# A minibinder against a helix-turn-helix protein from Dubosiella

The target is a helix-turn-helix domain-containing protein from an uncultured Dubosiella species, and the sequence shown may be just one of its domains. All structures and binding effects described here come from computation rather than measurement.

Target: MYVNLRYELMVKGVSQKLLAQKIGMGSTTISEKMNGKQDFKLKECLEIKKILKTDLTVDELFAWKDVENEILS

Starting binder, 76 residues: SAYEEDARLVFMYPILQRLRAVGKTMSNKEILEYAKNNPDEILKDVKIPDVRRIAEEALENIKALYARKAAADEAQ

Backbone model:
């Protein structure tokens, strides 16, 4: 999962639906991208970073992690 | 629920990363004591009440993880 992206959305109270609305993305499309079924385009990553006002780099914000495996190890 | 389980994992990961950074020179037992004594520092970014409750459960799971690690260290 995009663990840092999901963290930022939760702490800032931003739903996937609200995020999709802000970047002009369909609800199905945002869900597929959040679950790794489609890739985010770089322009989308940059816009999401601006919306979230985070100090994370794009690489950090969109890092894909196997969180269950990382926690257990 | 699936939402609550995913949300707990989302908080467990950054808590774990933070404790690894803080505890670079600390034993698992020392990290556990830090986590017990500093919950508000660890969770300082989490202000929405329903989200805070989930993050607090995640912290308890991480403390349980370090308790198991500390017990394993003592058994060696």
């Amino acid at each position: 999962m995009y663990v840092n992206l999901r963290y930022e959305l939760m702490v800032k109270g931003v739903s996937q639906k609200l995020l999709a609305q802000k970047i002009g993305m369909g609800s199905t499309t945002i869900s597929e991208k959040m679950n790794g079924k489609q890739d985010f385009k770089l322009k989308e990553c940059l816009e999401i970073k601006k919306i979230l006002k985070t100090d994370l780099t794009v690489d950090e914000l969109f890092a894909w992690k196997d969180v269950e495996n990382e926690i257990l190890s | 629920s699936a939402y609550e389980e995913d949300a707990r994992l989302v908080f467990m990961y950054p808590i774990l990363q933070r404790l690894r950074a803080v505890g670079k020179t600390m034993s698992n037992k020392e990290i556990l004591e830090y986590a017990k004594n500093n919950p508000d520092e660890i969770l300082k970014d989490v202000k929405i009440p329903d989200v805070r409750r989930i993050a607090e459960e995640a912290l308890e799971n991480i403390k349980a993880l370090y308790a198991r690690k500390a017990a394993a260290d003592e058994a060696q």

The starting design lays its first helix across two stretches of the target. Binder A7, V10, F11 and P14 meet a target helix bearing R6, Y7, M10 and V11, and V51 from the binder's fourth helix joins them at target M10. Binder L9, M12 and L16 face target E68 and I71, near the C-terminus. Binder Y13 bridges the two stretches, touching target V3, K65, V67 and E70.

Each variant is compared with the parent, the best design up to that point. Edits always refer to binder positions.

## The periphery

The first variant is R18K/T25G, at a helix 1 position and a loop position that make no steady contact with the target. Predicted affinity increases, and this variant becomes the parent. Neither new residue engages the target, so contacts do not explain the gain. Glycine may ease the shape of the loop, but the two edits cannot be separated.

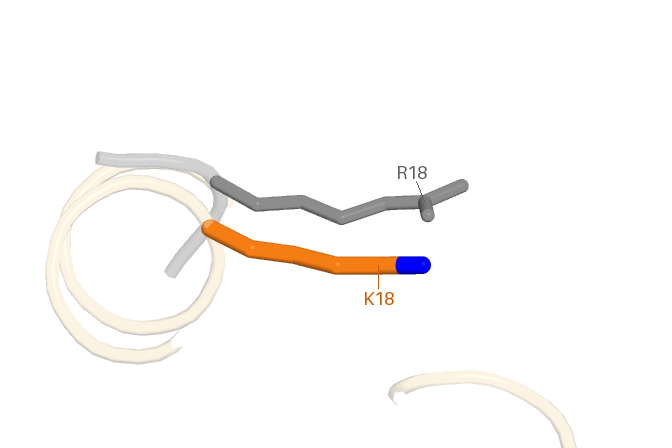
R18K, with no target residue near enough to draw; close-ups show the old side chain in gray, the new one in orange and target residues in blue. Dashes in these pictures mark polar contacts in a single prediction; the discussion ignores those that don't recur across predictions.

## Helix 1 and the neighboring loop

A7W/F11Y enlarges two residues that lie against target M10, with F11 also touching target Y7 and V11. The pair is predicted to be strongly deleterious. The model cannot place this binder with confidence, so its contacts are unknown. Tryptophan may be too big for the alanine's space, or the tyrosine hydroxyl may sit poorly on this nonpolar patch.

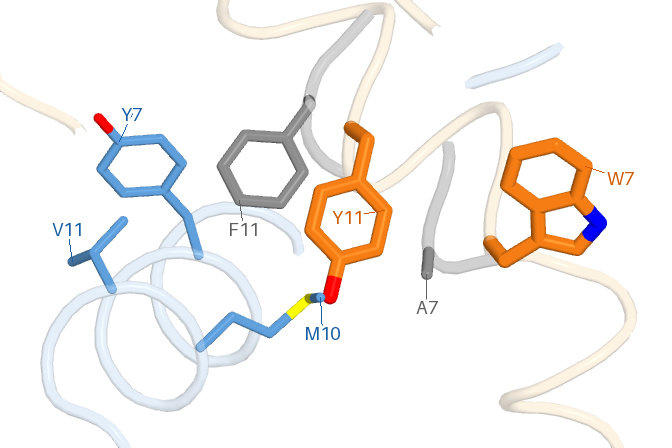
F11Y and A7W, laid onto the parent's pose, beside target Y7, M10 and V11.

In the parent, binder L9 rests on target V67 and E68, while loop residue I48 grazes target M10 through G13. With L9I/I48D, predicted affinity decreases sharply, and no reliable binding mode emerges. Isoleucine branches closer to the backbone than leucine and suits a helix less well, while aspartate brings a charge near nonpolar side chains. Either could be responsible.

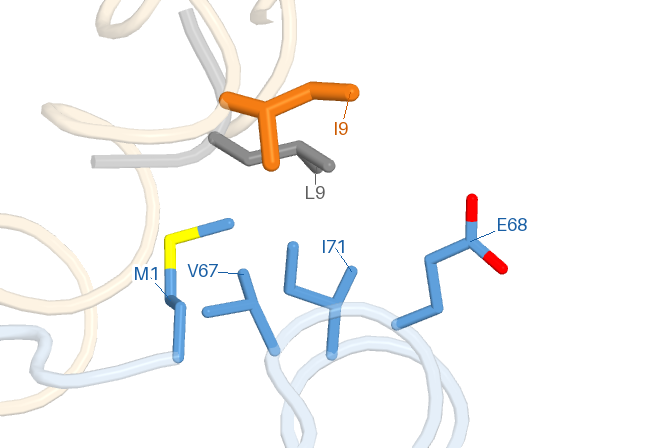
L9I with target M1, V67, E68 and I71.

A7G/D45A removes the methyl group that meets target M10 and shortens a loop residue lying loosely against target Y7 and V11. A large decrease in predicted affinity follows. G7 only brushes M10, although binder Y3 now reaches it, and A45 remains a marginal contact. Glycine plausibly costs both packing and helix stability, though the lost carboxylate may matter too.

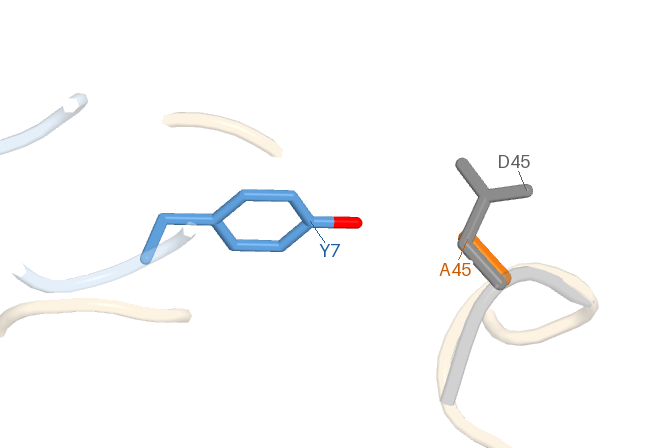
D45A beside target Y7.

Y13W/R20L changes the tyrosine that spans target V3, K65, V67 and E70, along with an arginine in light contact with target E70 and S73. This variant is predicted to be highly deleterious, and its placement on the target is uncertain. The wider indole ring may not fit where tyrosine does, but the effect of leucine is not isolated.

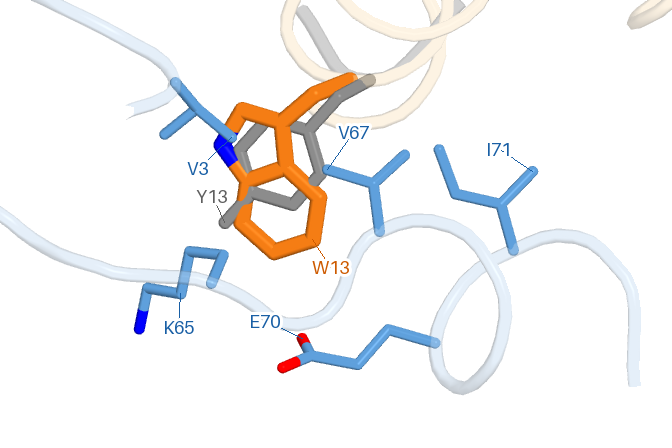
Y13W among target V3, K65, V67, E70 and I71.

Next is E5L/V46I. Binder E5 has no lasting target contact, and V46 just reaches target Y7 and V11 from the loop. Predicted affinity decreases. L5 stays clear of the target and I46 touches the same residues just as lightly, so the added hydrophobic bulk finds no new partner. The contacts offer no cause for the loss.

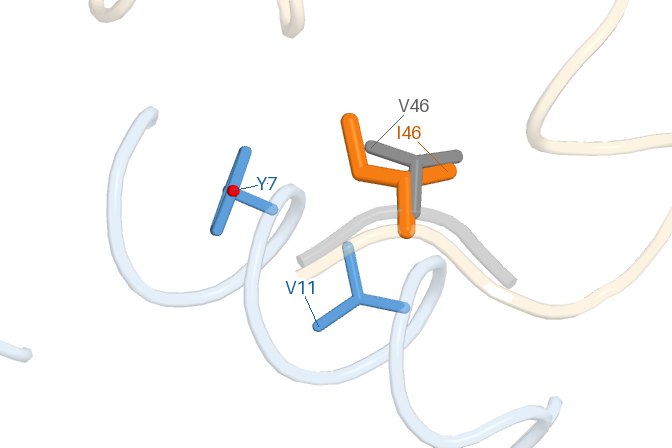
V46I next to target Y7 and V11.

## The contacts around target M10 and I71

Binder V10 sits against target R6, Y7 and M10, and binder M12 against target I71. Changing both, in V10I/M12Q, is predicted to be strongly deleterious. Both new residues keep the same partners, which suggests a poorer fit to them. The extra carbon of isoleucine may crowd the target helix, and a glutamine amide is a less natural match for target I71 than methionine is.

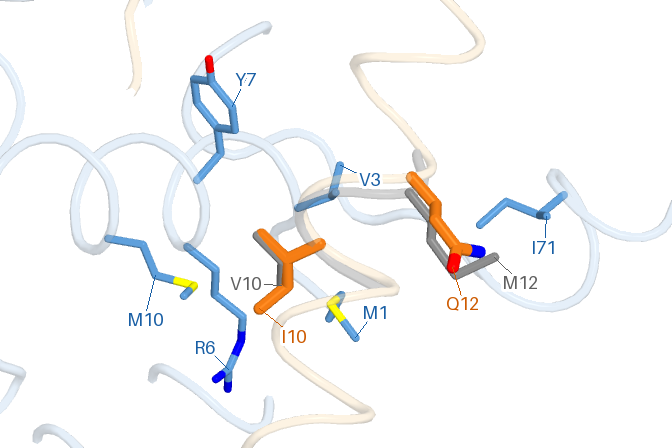
V10I and M12Q with target M1, V3, R6, Y7, M10 and I71.

A7Y/L9H puts rings in place of the alanine on target M10 and the leucine on target V67 and E68. Predicted affinity decreases steeply, and the model settles on no dependable pose. As with A7W, there may be too little room at position 7. Histidine also makes position 9 more polar beside the target valine.

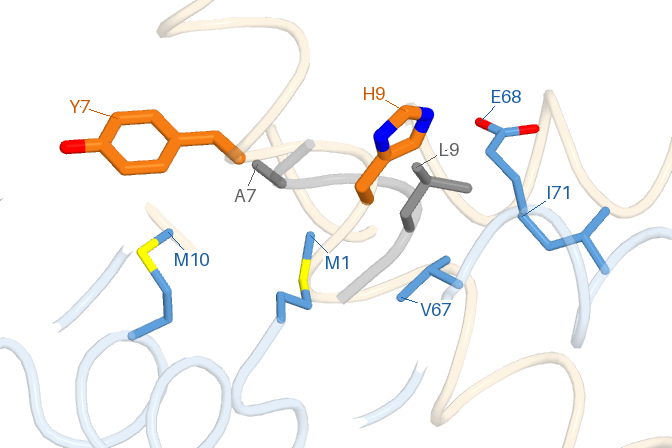
L9H and A7Y near target M1, M10, V67, E68 and I71.

A7I/I48Y tries a branched side chain at the alanine facing target M10, and an aromatic one at the isoleucine skimming target M10 through G13. The predicted effect is again strongly deleterious. I7 still meets M10 and Y48 settles onto target V11, K12 and G13, but binder F11 loses target V11. The added bulk may buy contact at the rim while disturbing the center.

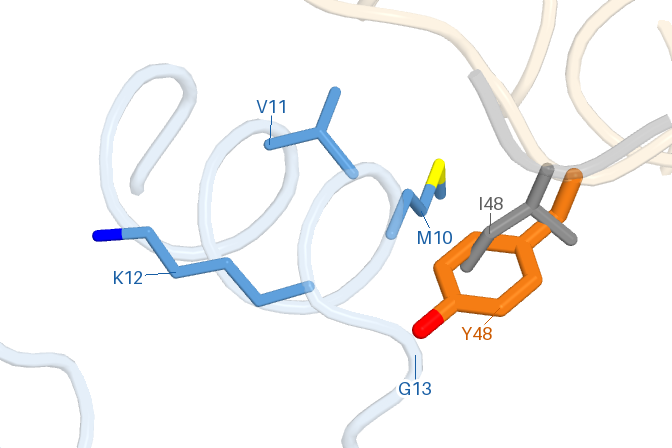
I48Y alongside target M10, V11, K12 and G13.

Y13G/R20M deletes the ring that contacts target V3, K65, V67 and E70 and replaces the arginine near target E70 and S73. Predicted affinity decreases greatly, with no trustworthy pose to inspect. The likeliest explanation is that glycine leaves a gap between the two target stretches and loosens helix 1, although R20M may contribute.

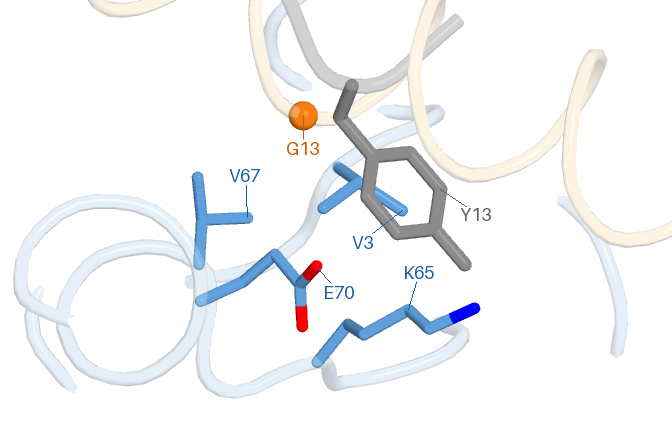
Y13G with target V3, K65, V67 and E70.

In L9Y/V51I, the old leucine touches target V67 and E68, and the old valine touches target M10. The combination is predicted to be highly deleterious. Y9 keeps E68 but loses V67, I51 stays on M10, and binder D45 gains a hydrogen bond to target Y7. That bond evidently does not make up for the rest, perhaps a poorly seated ring at position 9 or crowding at position 51.

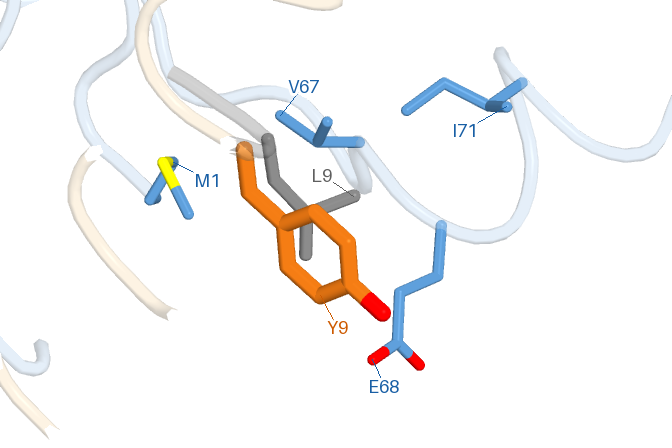
L9Y near target M1, V67, E68 and I71.

L16A/V51I pairs the same edit at target M10 with a trim of the leucine that lies on target I71. Here predicted affinity decreases, though less severely. A16 no longer holds I71, while I51 keeps M10. Binder Y13 now reaches I71, and binder R20 forms a hydrogen bond to its backbone, which may partly offset the missing leucine. Since V51I appears in both variants, it could share the blame in each.

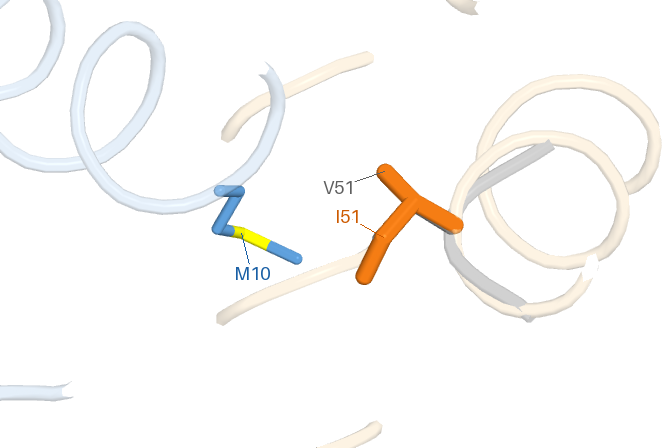
V51I against target M10.

A7W/Y13K revisits the alanine on target M10 and the tyrosine across target V3, K65, V67 and E70. It is predicted to be strongly deleterious, and the binder has no well-defined position. Lysine could in principle pair with target E70, but it lacks a broad face to cover the two valines. A7W was also in an earlier variant with a large predicted loss, so the lysine's share is unclear.

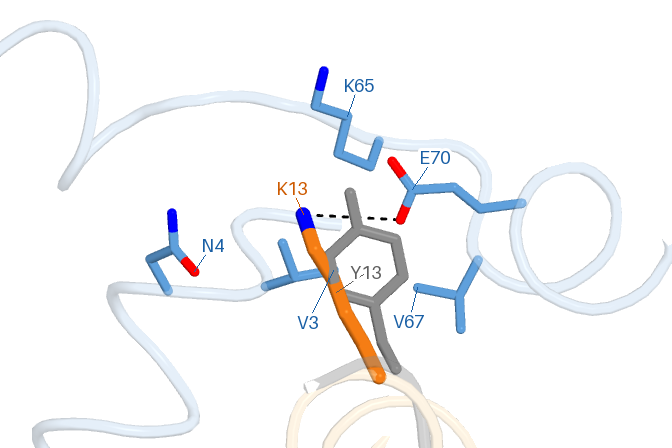
Y13K among target V3, N4, K65, V67 and E70.

## Target Y7 and the edges of the site

P14A/D50E replaces a helix 1 proline that touches target Y7 and a helix 4 aspartate with no steady target contact. Predicted affinity increases substantially, and this variant is the new parent, retaining R18K/T25G. A14 keeps the contact with Y7, and E50 stays off the target. Binder V10 now also reaches target V3, and binder D45 forms a hydrogen bond to target Y7.

Proline lacks a backbone NH and tends to distort helices, so alanine may let helix 1 seat more evenly. Glutamate also favors helices more than aspartate does, and neither edit can take the credit alone.

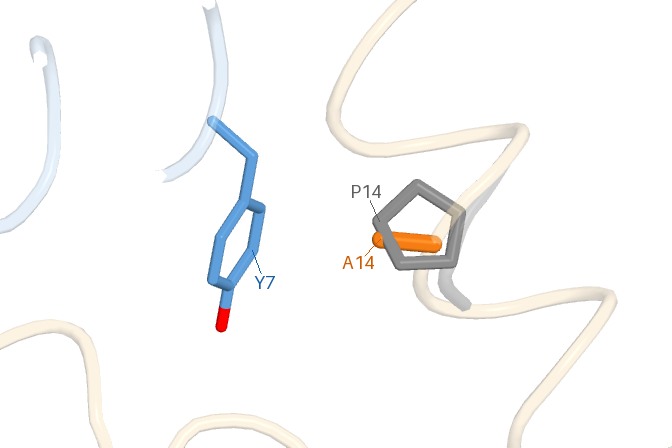
P14A beside target Y7.

In this parent, binder R20 donates a hydrogen bond to the backbone of target S73, and I48 still grazes target M10 through G13. R20L/I48R is predicted to be roughly neutral, so the parent stays. L20 leaves the target, R48 lies against target G13, and binder D6 gains a salt bridge with target R6. Meanwhile, binder D45 loses its bond to target Y7 and binder V51 loses target M10.

These gains and losses may cancel. The tolerance of R20L here also points to tryptophan as the likelier problem in Y13W/R20L, although the parent was different.

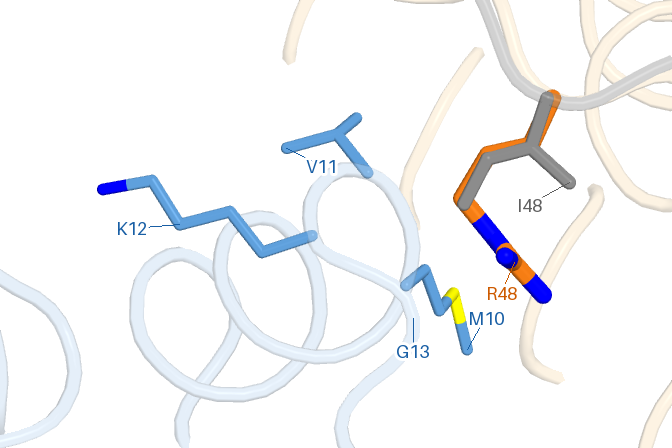
I48R with target M10, V11, K12 and G13.

Y13L/D45T changes the tyrosine, now on target V3, V67 and E70, and the aspartate bonded to target Y7. Predicted affinity decreases. L13 keeps those three partners and adds target M1 and I71, while T45 preserves the hydrogen bond. Binder L9 trades target E68 for M1 and V67, binder V10 trades target V3 for M1, and binder A7 loses target M10. Helix 1 appears to shift toward the target's N-terminal residue, possibly at the expense of its original fit.

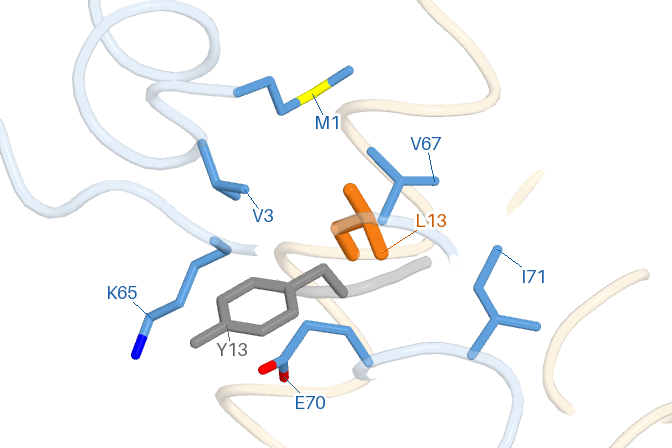
Y13L among target M1, V3, K65, V67, E70 and I71.

## The final design

The best design overall is the start plus P14A/R18K/T25G/D50E. Its predicted affinity is much higher than the start's, and its interface is modelled with confidence.

Final binder: SAYEEDARLVFMYAILQKLRAVGKGMSNKEILEYAKNNPDEILKDVKIPEVRRIAEEALENIKALYARKAAADEAQ

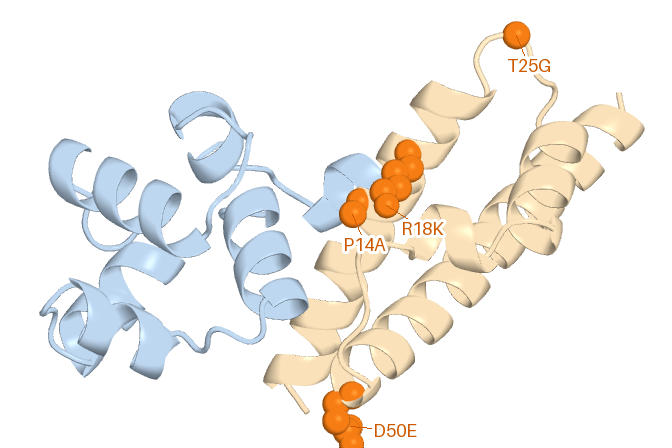
The final complex, with the target in pale blue, the binder in pale orange and side chains that differ from the start as orange spheres.

## What this target wants

The predictions favor a largely nonpolar helix that spans both target stretches. Because all edits came in pairs, the preferences at individual positions are inferences.

Against target Y7, M10 and V11, the favored binder has small A7 and A14, compact V10 and V51, and aromatic F11, with D45 hydrogen bonding to target Y7. Toward target V67 through I71, it has the flexible hydrophobic side chains L9, M12 and L16. Y13 links the two patches. Leucine there keeps a pose but accompanies a predicted loss, while tryptophan, glycine and lysine accompany larger ones.

Glycine or bulk at position 7, rings or early branching at position 9, and a polar residue at position 12 all appear only in variants with large predicted losses. Proline at position 14 also looks worth avoiding. Positions 20 and 48, at the edges, tolerate at least one joint change. Overall, the predictions favor regular helices and closely matched side chains over simply adding contacts.